Q: What is the target, and where does the binder meet it?

A: It is a thioesterase domain-containing protein from Actinomycetota. The site spans several strands and their neighbouring loops. Everything said here about structures and binding is computed, not measured.

Q: The target sequence is: MANAEQPSDPPAAKPDGAALARGWLESSPFVALLGIRLERMEPDRADLSMPFSDSLPTLGDIVHGGAISSLIDTAAATAAWSGAEVPERPRASTVGLTVDFLAPARRQGLAAHARVVRRGGTGLCFCQVSVAADDGTQVALALVTYQL

The starting antibody Fv is: VH: EVQLQESGPSLVKPSQTLSLTCSVTGDSVKDDAWSWIRKFPGNKLEYMGYISVDGNTYYHPSLKSRISITRDTSKNQYYLQLNSVTTEDTATYYCASQQKMVWGAGTTVTVSS VL: DIVLTQSPATLSVTPGDSVSLSCRASQSIYSTLHWYQQKSHESPRLLIKYADELESGIPSRFSGSGSGTDFTLSINSVETEDFGMYFCQQRYPFSSTFGGGTKLEIK

Structure prediction before any mutation:
């Protein structure tokens, strides 16, 4: 969340992390391939969806764990940026991703809820992500370490 | 075997808060996601929102500023609160299980002076 | 916003007739379409989930078909207890939408 700038002509405001994240979500070919959408973003928090499509299952009707992991990664990155200012030369990456798959998701869209639980020095972000199916079943829980 | 029962006032005055309770039997409230749906005069259905197993809530955008869905696992109930009602909120209100796709019988609420 | 359009609005038939009810989505929803029956003063009853999966306890004269944008609920040899309202539902993350309904009535 950017602070309100005063009319006293401070240096031009740089794009905030939320704006950067929206731009990446709109333009990423992989996000488009999976159908991932931004639903809500607040500082340190992001809610994303991945509606069901026929391209998401493994064999049969069960949504692929890799697609779920990709949703998780995207949600964590979005949450990490949502509370950040964009540095002069942004370099960011997922450092660690641990996913516990709790239940299968058959023919269902998924909702991911990411929040930053701690920001370390030098831009390190520790994120928690939960994933639920359209019927509310908890599908996955994850911890993500993201370097801004 | 899951049964849901709506309860609350049948008449609410404009500008007041509508409060409804859904009592659940045959399942535990903590083990499912639970929604509120309303049917307007003329049979139009509107999905109002739900509370997920992990306690996160999701609301129809037109209601976001006025709606609250909460649960009490010790009473095996969940609740709808709709603030600042108008006559346009007159409807039959249903609670429903997301996983089992089972609905209550509904309770009709009239908003009138 | 995904809009579900049901047709016809009313369908008048004689018991024993076979009928088809239409639900059309404004964009592809793949197979995430569900069908309900609601009789007067009763809760809605799930008939078909995921376009073509018959719910346990529902008579086999009910069937569903379709994917993408066009969906059909079929009733083979309508019985007197089948008269009432039928509506489709689509669920997606964070929300859901419903069709306007088809009233099935005795001719």
């Amino acid at each position: 969340m950017a602070n309100a700038e005063q009319p006293s002509d401070p240096p031009a405001a740089k794009p905030d992390g939320a704006a950067l994240a929206r731009g990446w979500l709109e333009s990423s070919p992989f996000v488009a391939l999976l159908g991932i959408r931004l639903e809500r973003m607040e500082p340190d928090r992001a809610d994303l969806s991945m509606p069901f499509s026929d391209s998401l299952p493994t064999l049969g009707d069960i949504v692929h764990g890799g697609a779920i992991s990709s949703l998780i990664d995207t949600a964590a990155a979005t949450a990490a940026w949502s509370g950040a200012e964009v540095p002069e030369r942004p370099r960011a990456s997922t450092v660690g991703l641990t996913v516990d798959f709790l239940a299968p998701a058959r023919r269902q869209g998924l909702a991911a809820h990411a929040r930053v639980v701690r920001r370390g020095g030098t831009g390190l972000c520790f994120c928690q992500v939960s994933v639920a199916a359209d019927d509310g079943t908890q599908v996955a829980l994850a911890l993500v370490t993201y370097q801004l | 075997e899951v049964q849901l029962q709506e309860s609350g006032p049948s008449l609410v005055k404009p500008s007041q808060t509508l409060s409804l309770t859904c009592s659940v039997t045959g399942d535990s409230v903590k083990d499912d996601a639970w929604s509120w749906i309303r049917k307007f005069p003329g049979n139009k259905l509107e999905y109002m929102g739900y509370i997920s197993v992990d306690g996160n809530t999701y609301y129809h955008p037109s209601l976001k500023s006025r709606i609250s869905i909460t649960r009490d696992t010790s009473k095996n109930q969940y609740y709808l609160q709709l603030n600042s009602v108008t006559t346009e909120d007159t409807a039959t209100y249903y609670c429903a299980s997301q996983q089992k796709m089972v609905w209550g019988a509904g309770t009709t609420v009239t908003v009138s002076s | 916003d995904i809009v579900l359009t049901q047709s016809p609005a009313t369908l008048s038939v004689t018991p024993g007739d076979s009928v088809s009810l239409s639900c059309r989505a404004s964009q592809s929803i793949y197979s995430t379409l569900h069908w309900y029956q609601q009789k007067s003063h009763e809760s809605p009853r799930l008939l078909i989930k995921y376009a073509d999966e018959l719910e346990s306890g529902i008579p086999s004269r009910f069937s569903g078909s379709g994917s993408g944008t066009d969906f059909t609920l079929s009733i083979n040899s309508v019985e007197t207890e089948d008269f009432g309202m039928y509506f489709c539902q689509q669920r997606y993350p964070f929300s859901s939408t419903f069709g306007g309904g088809t009233k099935l009535e005795i001719k």

How do they fit together?

A: Numbering runs sequentially along each chain. The heavy chain (HC) meets target His113, Ser130 and the loop from Asp134 to Gln138. The light chain (LC) reaches that loop too, and covers the regions around target Phe52 and Arg107. Each round is compared with the incumbent, the best design so far.

Q: HC Asp32, in CDR-H1, only grazes target Asp135. Would you expect D32E to destabilise the complex?

A: Yes, it is likely much less stable, so the starting design stays. No reliable pose emerges to explain why, though the longer side chain may bring its negative charge nearer target Asp135.

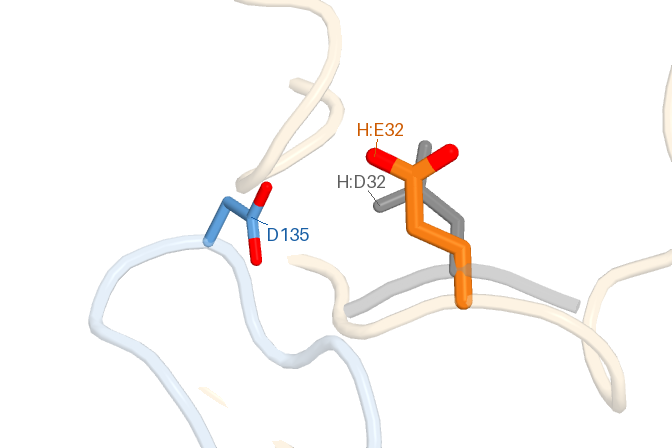
HC D32E is overlaid on the earlier pose beside target Asp135, with the old side chain gray, the new one orange and the target blue. Throughout, dashed lines are the polar contacts of just the one model drawn; the description keeps to bonds found in a majority of the models.

Q: LC Tyr92, in CDR-L3, brushes target Asp134. Is the antibody a worse binder after Y92Q?

A: No, it is predicted to bind better and becomes the incumbent. Gln92 rests against target Pro51 and hydrogen-bonds to the backbone of target Phe52. A flexible amide probably suits this loop edge better than a bulky ring.

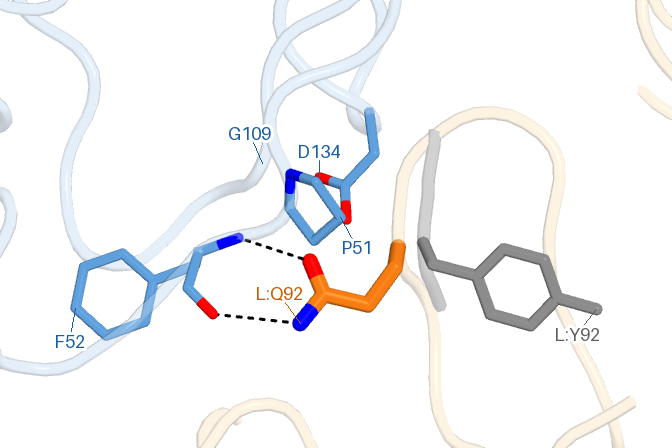
LC Y92Q is shown with target Pro51, Phe52 and Asp134.

Q: HC Asn56 now touches target His113, and LC Thr32 touches target Phe52. In the model, do HC N56F and LC T32Q together tighten or loosen the complex?

A: They tighten the modelled complex, and both are kept. HC Phe56 lies against target Asp47 and His113, while LC Gln32 keeps the Phe52 contact and hydrogen-bonds to target Arg107's backbone. Broader packing, the added bond or both could be responsible.

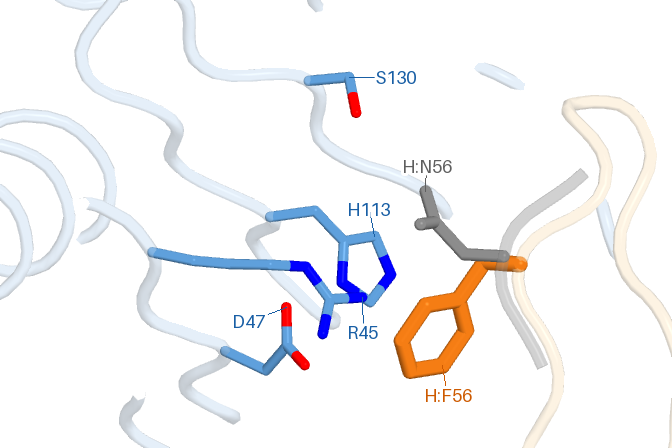
HC N56F is shown with target Asp47 and His113.

Q: HC Phe56 covers target Asp47 and His113, and LC Gln92 holds target Pro51 and Phe52. Would you expect HC F56N with LC Q92W to destabilise the complex?

A: Yes, the predicted loss is large, and neither is kept. The variant has no dependable pose. It gives up both a packing ring and a hydrogen-bonding amide, so the blame cannot be assigned to one.

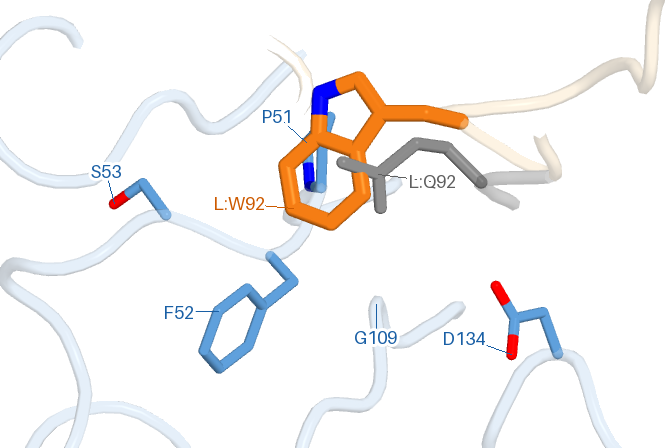
LC Q92W is overlaid on the earlier pose near target Pro51 and Phe52.

Q: HC Val53 contacts target Gln138, and LC Tyr30 lies along target Phe52, Ser53 and Asp54. Is binding worse than the incumbent's after HC V53P and LC Y30L?

A: Yes, predicted binding is far worse, so the incumbent stands. HC Pro53 still reaches Gln138, but LC Leu30 misses target Asp54, and LC Gln92 loses its hold on target Pro51 and Phe52. Leucine may support that patch poorly, or proline may distort CDR-H2.

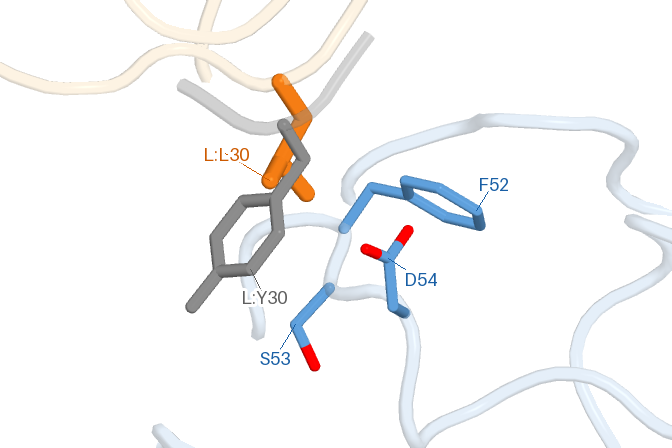
LC Y30L is shown with target Phe52, Ser53 and Asp54.

Q: HC Ser52 has no lasting target contact, while HC Val53 meets target Gln138. Do S52D and V53Y tighten or loosen the modelled complex?

A: They tighten it in the model, and both carry forward. HC Tyr53 contacts target Ala132 and Gln138 and hydrogen-bonds to target Val131's backbone, while HC Asp52 only skims target His113 and Ala132. The HC Thr57 backbone also gains a hydrogen bond to target Arg40. The ring plausibly fills space valine cannot, but neither substitution is tested alone.

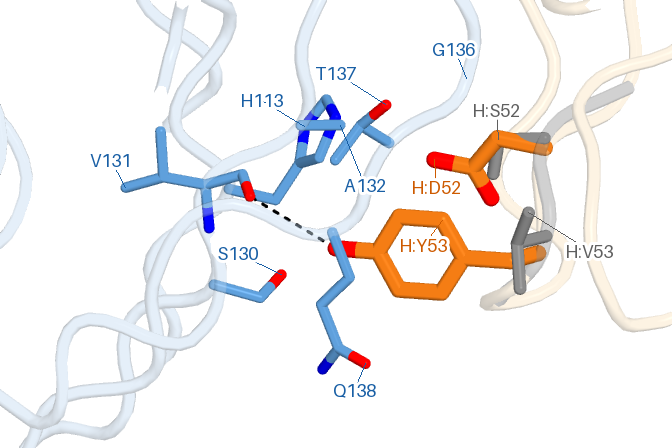
HC V53Y and S52D are shown with target His113, Val131, Ala132 and Gln138.

Q: HC Asp32 lightly touches target Asp135 and Gly136. Would you expect D32Y to destabilise the complex?

A: No, the complex is likely stabilised, making this the incumbent. Tyr32 and HC Tyr53 both settle against target Gly136, and the backbone hydrogen bond with target Asp135 passes from HC Gln99 to HC Ala33. Having no side chain, glycine probably offers an open surface for a flat ring.

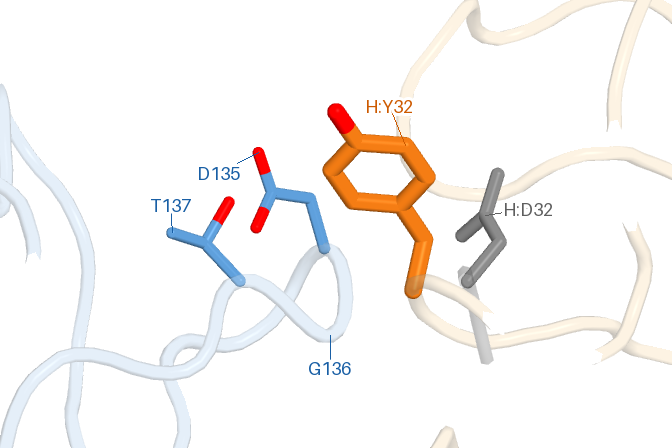
HC D32Y is shown with target Asp135, Gly136 and Thr137.

Q: With HC Tyr32 resting on target Gly136, does Y32R make a worse binder?

A: Yes, it is predicted to bind worse, and tyrosine stays. Arg32 finds no stable partner, HC Ala33 loses its backbone bond, and HC Tyr53 leaves Gly136. A positive charge near this acidic loop apparently cannot replace the ring's packing.

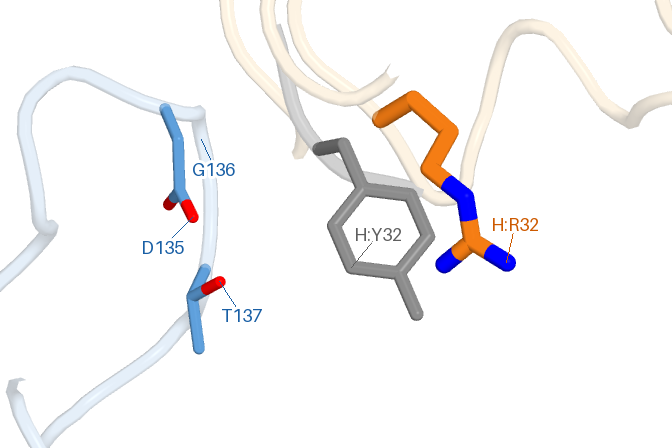
HC Y32R is shown with target Asp135, Gly136 and Thr137.

Q: HC Tyr32 sits on target Gly136, and LC Tyr30 on target Ser53 and Asp54. In the model, do HC Y32L and LC Y30F tighten or loosen the complex?

A: They loosen the modelled complex greatly and are dropped. Without a trustworthy pose, it is unclear whether losing the HC ring, the LC hydroxyl or both is to blame.

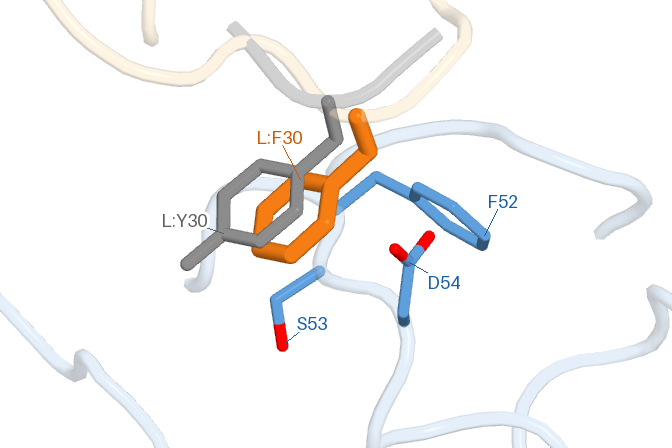
LC Y30F is overlaid on the earlier pose near target Phe52, Ser53 and Asp54.

Q: Would you expect HC Y32F alone, at that same contact with target Gly136, to destabilise the complex?

A: No, stability likely stays about the same, and the incumbent keeps tyrosine. Phe32 still covers Gly136, suggesting that the ring matters more than its hydroxyl.

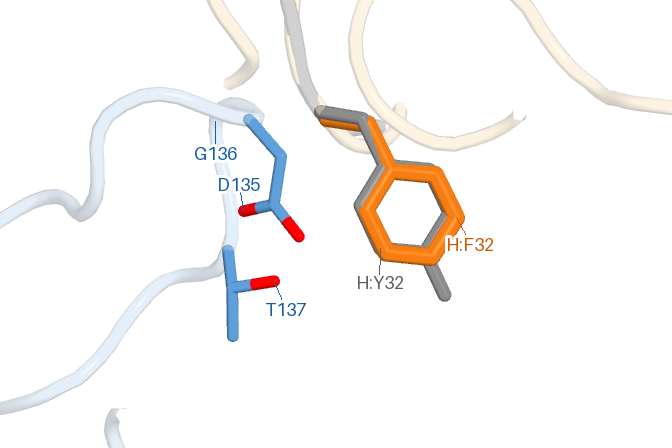
HC Y32F is shown with target Asp135, Gly136 and Thr137.

Q: HC Asp54 makes only faint contact with target Ser130. Is the antibody a worse binder after D54N?

A: No, predicted binding is about the same, so aspartate stays. Asn54 hydrogen-bonds to Ser130, but that bond may merely replace one with water.

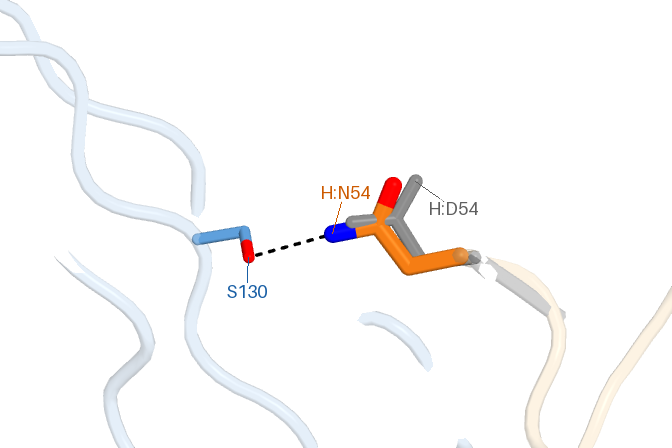
HC D54N is shown with target Ser130.

Q: HC Asp54 grazes target Ser130, while HC Phe56 lies against target Arg40, Asp47 and His113. Do D54W and F56W tighten or loosen the modelled complex?

A: They loosen it in the model, and neither is kept. HC Trp54 reaches target Ser130 and Gln138. HC Trp56 keeps His113 but trades Arg40 and Asp47 for target Arg45, and HC Tyr53 loses target Ala132 and Gly136. Two large rings may crowd CDR-H2, though their separate effects are unknown.

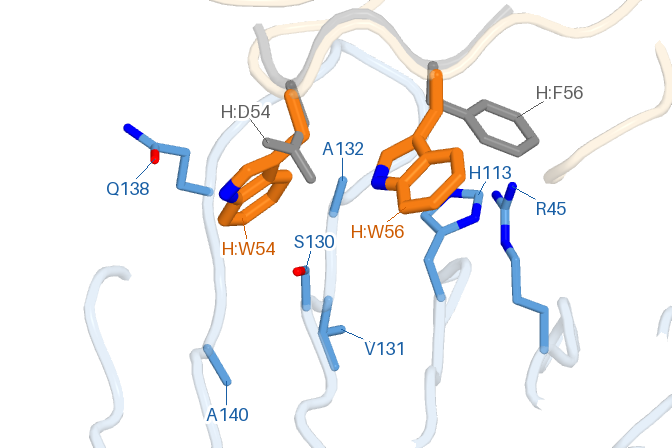
HC F56W and D54W are shown with target Arg45, His113, Ser130 and Gln138.

Q: LC Arg91 is just within reach of target Asp134 and Asp135. Would you expect R91L to destabilise the complex?

A: Yes, it is likely destabilised, so arginine stays. Leu91 does pack against Asp134, but it removes a positive charge beside two carboxylates. That attraction probably helps even without close contact.

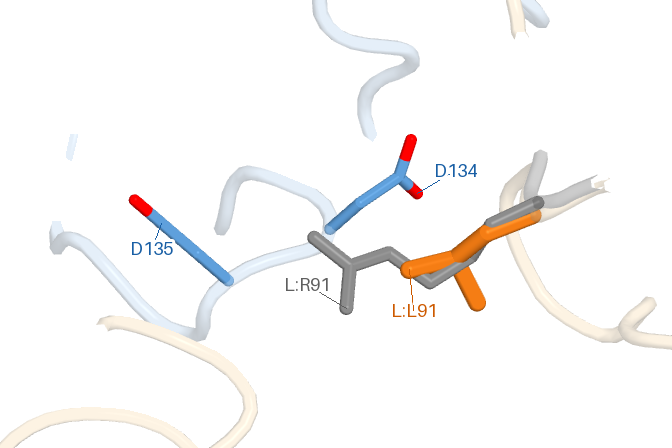
LC R91L is shown with target Asp134 and Asp135.

Q: HC Tyr53 contacts target Ala132, Gly136 and Gln138, and LC Asp52 brushes target Arg107. Is binding worse after HC Y53R and LC D52L?

A: Yes, it is predicted to be far worse, and the incumbent stands. HC Arg53 only skims Gly136 and Gln138, and LC Leu52 has no lasting contact. HC Tyr32 also leaves Gly136, and HC Ala33 loses its backbone bond. Removing the ring may unsettle this cluster, though losing an acid near Arg107 could contribute.

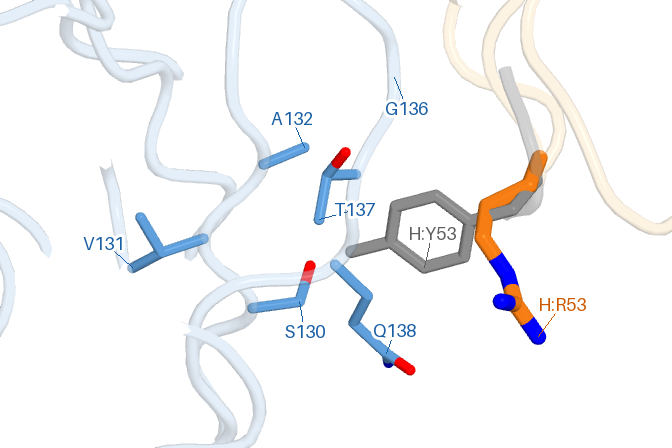
HC Y53R is shown with target Ala132, Gly136 and Gln138.

Q: Which design comes out best overall?

A: The one carrying HC D32Y, S52D, V53Y and N56F with LC T32Q and Y92Q. It has a confidently modelled interface and is predicted to bind far better than the start. Its sequence is: VH: EVQLQESGPSLVKPSQTLSLTCSVTGDSVKDYAWSWIRKFPGNKLEYMGYIDYDGFTYYHPSLKSRISITRDTSKNQYYLQLNSVTTEDTATYYCASQQKMVWGAGTTVTVSS VL: DIVLTQSPATLSVTPGDSVSLSCRASQSIYSQLHWYQQKSHESPRLLIKYADELESGIPSRFSGSGSGTDFTLSINSVETEDFGMYFCQQRQPFSSTFGGGTKLEIK

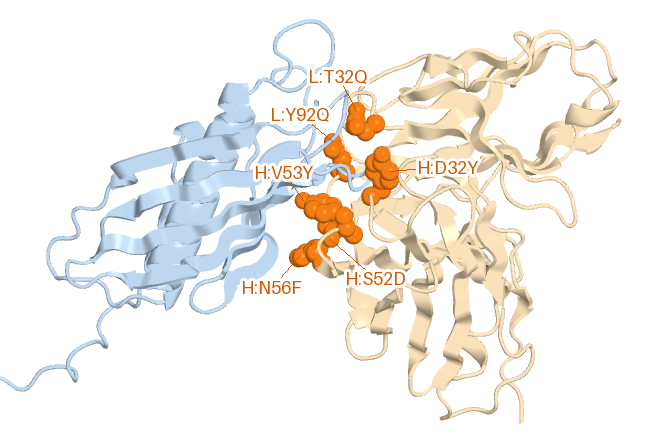
The whole final complex is shown with the target pale blue, the binder pale orange and the substituted side chains as orange spheres.

Q: What does this target want from a binder?

A: The predictions favour aromatic rings on the HC side: tyrosine or phenylalanine at HC 32 over target Gly136, tyrosine at HC 53 beside it, and phenylalanine at HC 56 against target His113. On the LC side they favour glutamines at 92 and 32, bonding to the target backbone, and a positive charge at 91 near target Asp134 and Asp135. Support for HC 53, HC 56 and LC 32 comes only from paired substitutions. LC Pro93 and Phe94 and HC Gln98 and Gln99 also carry the interface, but are never varied.

The predictions argue against glutamate or arginine at HC 32, leucine at LC 91, and tryptophans at HC 54 and 56 together. Replacing LC Tyr30 also looks risky, though it never changes alone. An added contact is not enough in these models, especially when it costs existing packing or a useful charge.